The starting design is a nanobody that sits against the N-terminal helix and nearby loops of a Fur-family ferric uptake regulator from an unclassified Hydrogenobaculum.

Target: MKKAFAISKLRELGYKITPQREYVLDLFLNSKEHPSAEALYGMVKERFPYISLSTVYNTLNTLVDIGLAKTIYLEDKTYFDPNMEPHSHFVCEHCGSIYDMEPVSIDLSSVKNDNIARTTSVEVFLYGVCKNCINVKAN

Starting nanobody: QVQLQESGGGLVQPGGSLRLSCAASGSVGRILVMGWYRQAPGKQRELVAAIASAGTTAYADSVKGRFTISRDNAKNTVYLQMNSLKPEDTAVYYCTALLFGSDEDYWGQGTQVTVSS

Numbering is sequential along each chain, not by an antibody scheme. Nanobody V33, L47, A50, A52 and A58 surround target F5, while CDR2 runs past S8, K9, E12, D65 and I66. CDR3 reaches target M1, K2 and the loop around M84. All structures and binding effects here are computed, not measured.

## Mutant 1: V33I, T56I, T96V

Nanobody V33 rests on target M1 and F5, T56 touches I66 and hydrogen-bonds to the D65 backbone, and T96 grazes M1. The mutations boost predicted affinity, and this mutant becomes the parent.

I33 additionally reaches target L68, V96 packs against M1, and I56 trades the hydrogen bond for contact with K9. Fuller nonpolar packing probably helps, though no single mutation can take the credit.

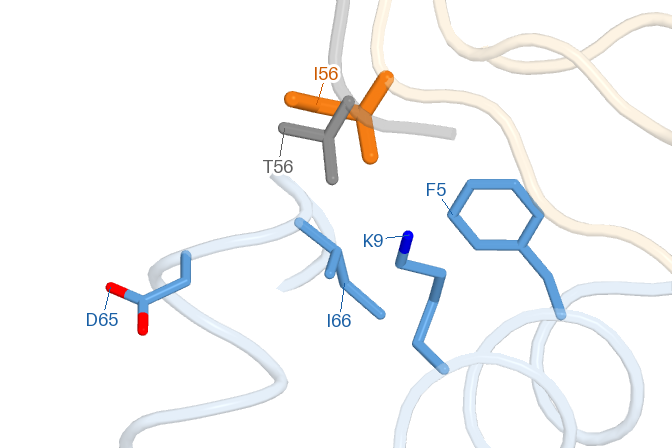
T56I beside target F5, K9, D65 and I66, with the old side chain gray, the new one orange and target residues blue. Dashes in these pictures mark polar contacts in a single prediction; some don't hold up in repeat predictions, and the text doesn't count them.

## Mutant 2: I56L, A58H, G101K

Nanobody I56 lies on target K9 and I66, A58 on F5 and K9, and G101 skims E85. The prediction flags a large affinity loss.

No reliable pose emerges. Histidine may be too bulky for the space beside the target helix, but the other mutations could also be responsible.

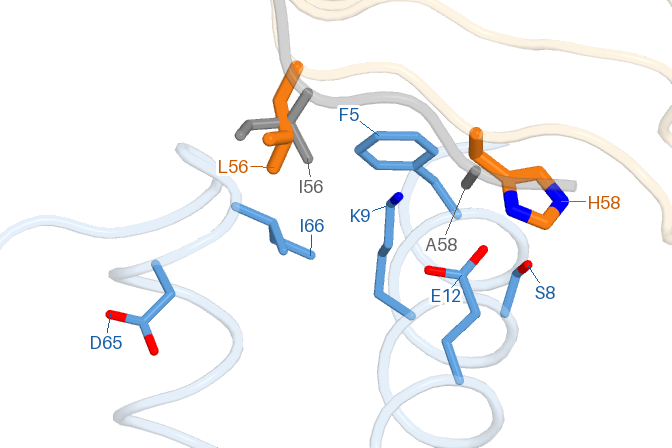
I56L and A58H near target F5, S8, K9 and I66.

## Mutant 3: I33E, D103Q, D105Q

Nanobody I33 contacts target M1, F5 and L68, D105 hydrogen-bonds to the M1 backbone, and D103 has no steady partner. Set against the parent, this mutant's predicted binding is far inferior.

Its position on the target is uncertain. Burying a glutamate among nonpolar side chains is a plausible cost, as is disturbing the bond to M1.

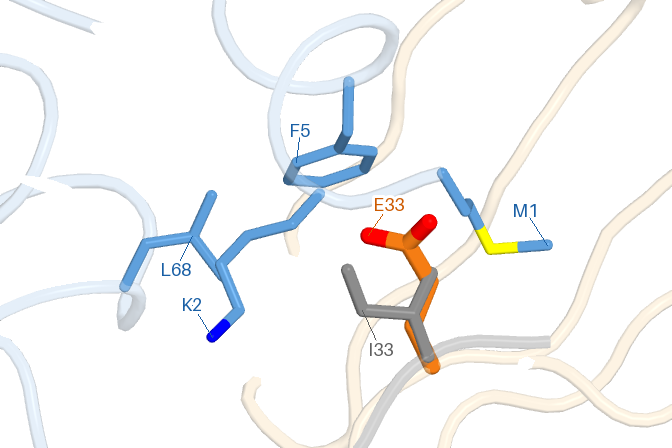
I33E laid onto the parent's pose, with target M1, K2, F5 and L68.

## Mutant 4: R30V, I33V, A52G

Nanobody R30 forms a salt bridge with target E85, while I33 and A52 both press on F5. The mutations compromise predicted affinity.

V30 has no lasting contact, V33 falls short of target L68, and G52 hardly meets F5. Each removes some interaction, so the cost may be shared.

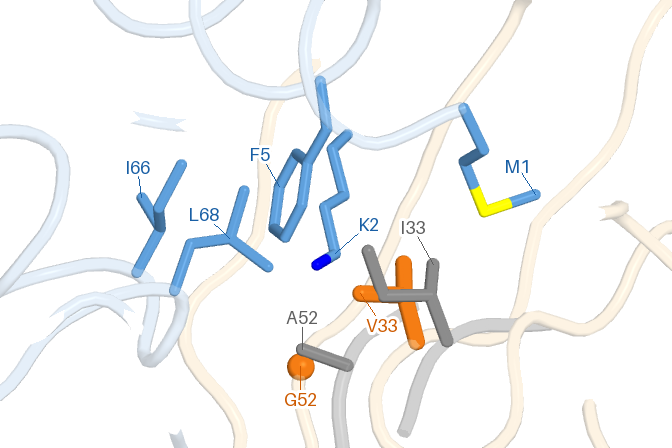
I33V and A52G around target M1, F5 and L68.

## Mutant 5: A50V, I51G, D105G

Nanobody A50 sits against target F5, I51 brushes it, and D105 holds M1. The modelled result signals a severe drop in affinity.

The complex cannot be placed with confidence. Valine could crowd F5, glycine at 51 could loosen the strand leading into CDR2, and glycine at 105 has no side chain to offer M1.

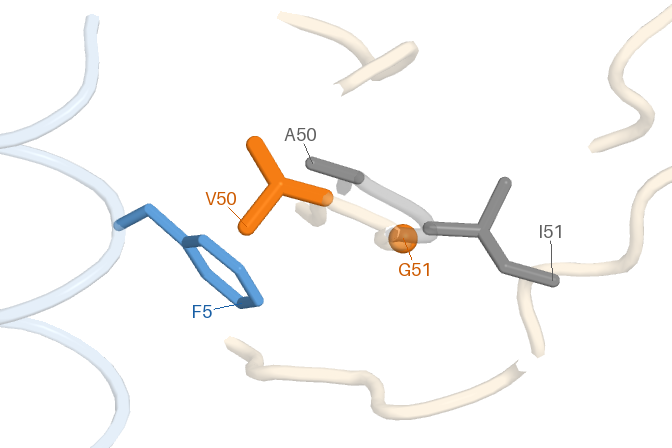
A50V and I51G next to target F5.

## Mutant 6: T57I, D103N

Nanobody T57 bonds through its backbone to target K9, and D103 has no stable contact. Predicted binding is about the same as the parent's, and neither mutation is kept.

I57 preserves the bond, as suits a main-chain interaction, and N103 only grazes target L29 and N30.

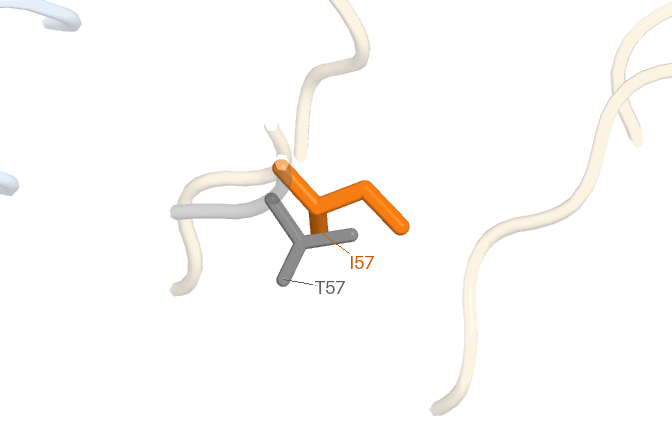
T57I, with no target residue close enough to be drawn.

## Mutant 7: A52H, A97V, D105M

Nanobody A52 contacts target F5, A97 lies at the edge of M1, and D105 bonds to the M1 backbone. These mutations lower the expected affinity.

H52 leaves F5 and bonds to the target G67 backbone. M105 still touches M1 but loses its hydrogen bond, and nanobody R30 and Y37 lose their contacts. One new bond apparently fails to repay these losses.

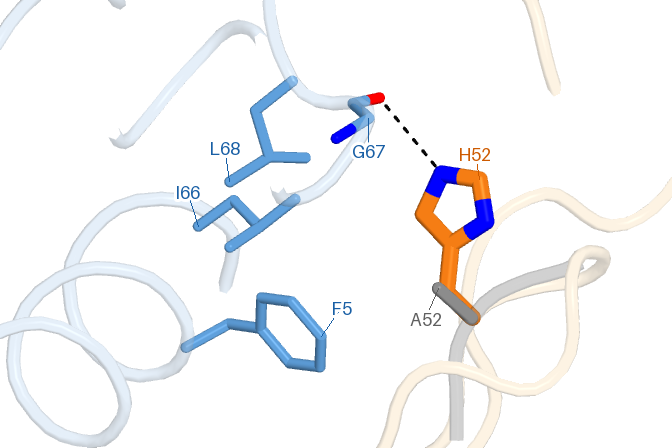
A52H among target F5, I66, G67 and L68.

## Mutant 8: T57W, A58W, F100R

Nanobody T57 and A58 lie along target K9, with A58 also on F5, and F100 covers M84 and E85. The prediction warns of much weaker affinity.

There is no dependable pose to inspect. Both mutants that enlarge A58 fare badly, which suggests limited room there, although neither isolates it.

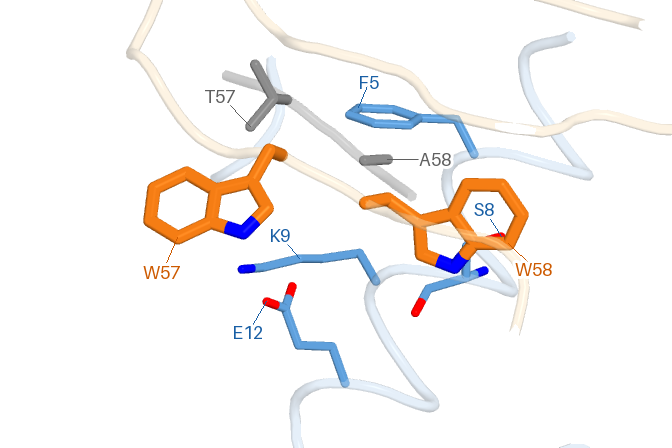
A58W and T57W facing target F5, S8, K9 and E12.

## Mutant 9: I33R, Y59T, V96I

Nanobody I33 and V96 share target M1, I33 also meets F5 and L68, and the Y59 backbone bonds to S8. Computed binding falls far below the parent's.

No convincing arrangement is found. Together with I33E, this hints that the nonpolar patch resists either charge, though both mutants carry other changes.

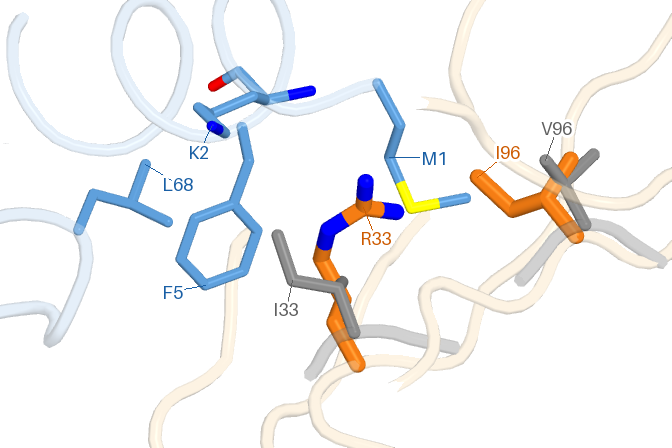
I33R and V96I laid onto the parent's pose, with target M1, K2, F5 and L68.

## Mutant 10: I33L, A52M

Nanobody I33 spans target M1, F5 and L68, while A52 touches only F5. The mutations spare predicted affinity, and the parent stays.

L33 gives up L68, while M52 extends to G67 and L68. The flexible methionine may supply the packing that leucine loses.

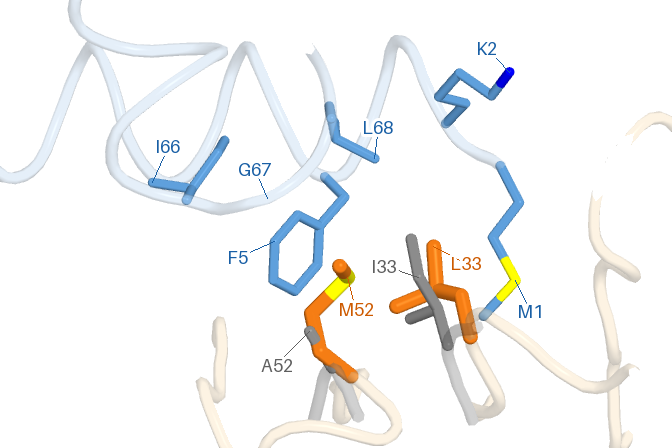
I33L and A52M near target M1, F5, G67 and L68.

## Mutant 11: R30M, I51M, Y59W

Nanobody R30 pairs with target E85, I51 lightly touches F5, and Y59 makes a backbone bond to S8. The calculation points to an affinity loss.

M51 and W59 keep their predecessors' contacts, but M30 finds no steady partner. As with R30V, the missing salt bridge is a likely contributor.

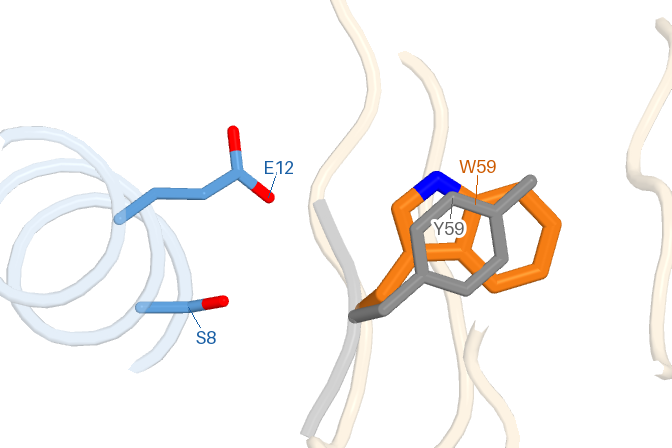
Y59W beside target S8 and E12.

## Mutant 12: A54N, L98V, D103N

Nanobody L98 rests on target K2, while A54 and D103 make no consistent contact. Predicted binding is superior to the parent's, and this mutant takes its place.

N54 bonds to the target I66 backbone, and V98 touches both M1 and K2. N103 bonds to K2, N30 and the L29 backbone, and nanobody S102 gains a backbone bond to K2. Amides both donate and accept hydrogen bonds, which suits these polar edges. D103N brought no gain alongside T57I, so its value may depend on its companions.

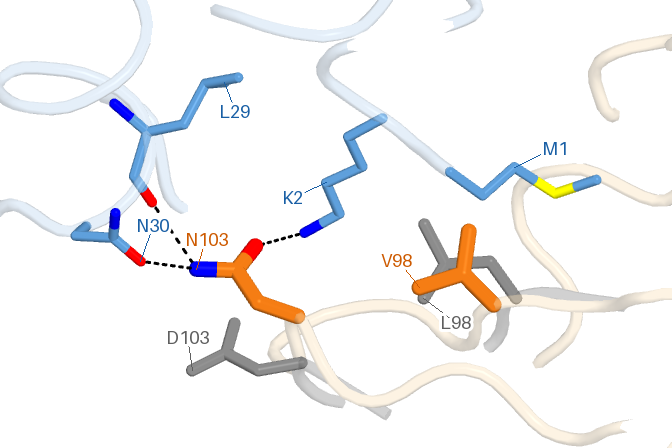
D103N and L98V with target M1, K2, L29 and N30.

## Mutant 13: L32F, I33L, G101S

In the new parent, nanobody L32 touches target L68, I33 meets M1, K2 and F5, and G101 skims N83 and E85. The mutations weaken modelled affinity.

F32 adds target G67, S101 settles against E85 and L33 keeps its partners, but nanobody N54 loses its bond to I66. Since I33L is tolerated with A52M, the aromatic ring is a reasonable suspect, perhaps nudging CDR2 aside.

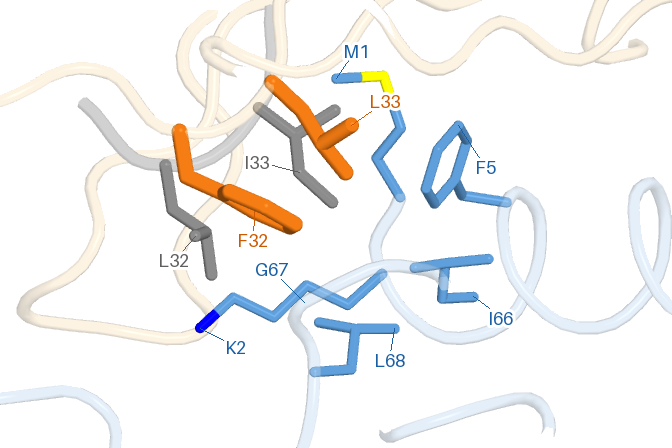
I33L and L32F near target M1, F5, G67 and L68.

## Mutant 14: G35L, Y59F

Nanobody G35 only just reaches target M1, and the Y59 backbone bonds to S8. A steep affinity loss is predicted.

F59 retains that bond and adds one to target E12. L35 and nanobody W107 now press on M1, while I33 loses M1, N54 loses I66 and I56 loses K9. Leucine probably takes up space that M1 needs and shifts the interface.

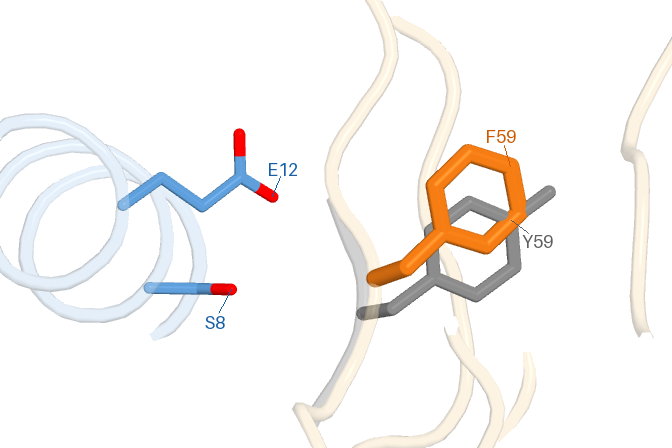
Y59F alongside target S8 and E12.

## Mutant 15: I33L, V96T, F100L

Nanobody I33 and V96 both contact target M1, and F100 lies over M84 and E85. Computed binding is indistinguishable from that of the parent, which is retained.

All three replacements keep their contacts, and L33 adds target L68. An aromatic ring at 100 therefore seems dispensable.

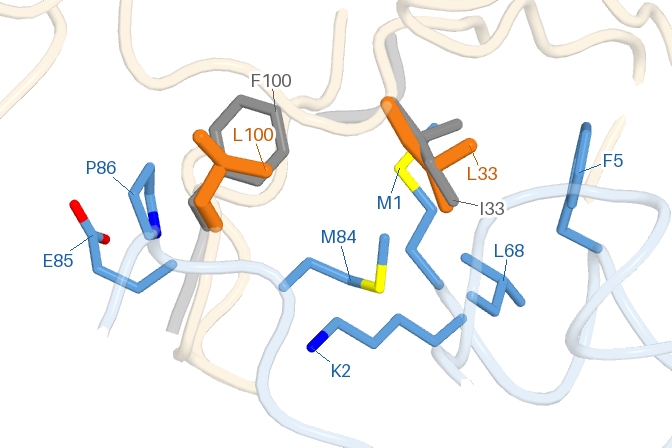
I33L and F100L with target M1, F5, L68, M84 and E85.

## Mutant 16: I33T, I56P, G101S

Nanobody I33 touches target M1, K2 and F5, I56 touches F5, K9 and I66, and G101 borders E85. The mutations leave predicted affinity essentially intact and are not carried forward.

T33 keeps M1 and F5, P56 keeps only I66, and S101 stays marginal. Nanobody R30, N54 and Y59 lose their polar links, while L32, L47 and A58 gain packing. The contacts do not readily explain so little change.

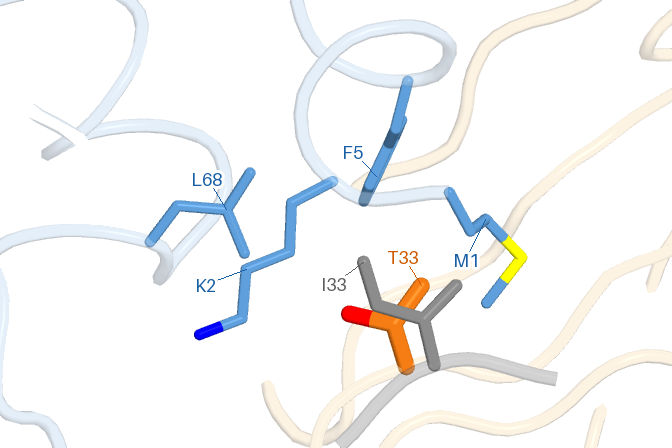
I33T among target M1, K2, F5 and L68.

## Mutant 17: F100K, S102E

Nanobody F100 lies against target M84 and E85, and the S102 backbone bonds to K2. The prediction signals an affinity gain, and both mutations are kept.

K100 preserves the packing and adds a main-chain hydrogen bond with M84, while E102 keeps the bond to K2. Nanobody R30 and L32 gain packing on E85 and M84, respectively. Each new charge lies near an opposite one on the target, which may help, although neither forms a salt bridge.

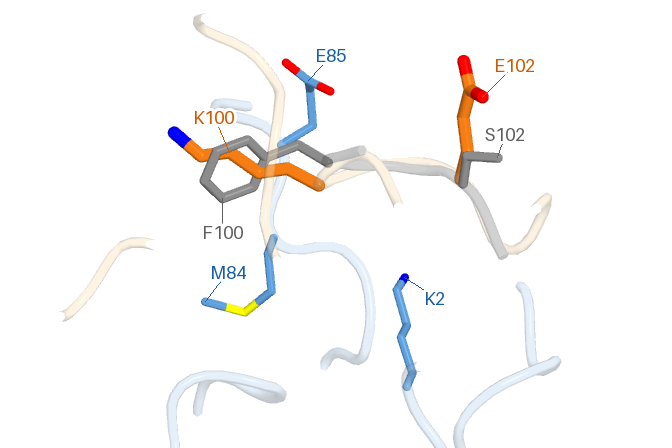
F100K and S102E with target K2, M84 and E85.

## What the target asks of a binder

Mutant 17 is the best design overall, with a confidently modelled interface and far better predicted binding than the start. It carries V33I, A54N, T56I, T96V, L98V, F100K, S102E and D103N.

Final nanobody: QVQLQESGGGLVQPGGSLRLSCAASGSVGRILIMGWYRQAPGKQRELVAAIASNGITAYADSVKGRFTISRDNAKNTVYLQMNSLKPEDTAVYYCVAVLKGENEDYWGQGTQVTVSS

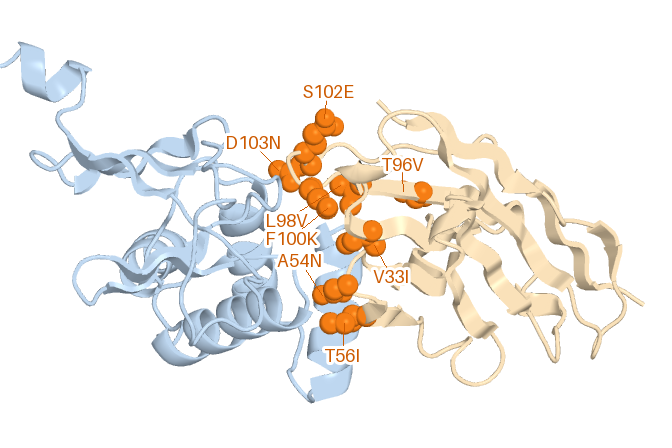
The final complex, with the target pale blue, the nanobody pale orange and side chains that differ from the start as orange spheres.

The predictions favor a close-fitting, largely nonpolar surface around target M1 and F5. Nanobody position 33 suits isoleucine or leucine and can tolerate threonine, while isoleucine at 56 and valines at 96 and 98 complete the packing. Position 52 accepts alanine or methionine. Positions 35, 50 and 58 appear best left small.

Around this core, they favor polar partners: nanobody R30 for target E85, N54 for the I66 backbone, N103 for K2, L29 and N30, and D105 for the M1 backbone. In CDR3, lysine at 100 and glutamate at 102 do well as a pair. Positions 57 and 59 bond to the target helix through their main chain, so their side chains seem less critical.

The changes to avoid are charge at 33, bulk at 35 or 58, and removal of R30 or D105, with the caveat that each was tested only alongside other mutations.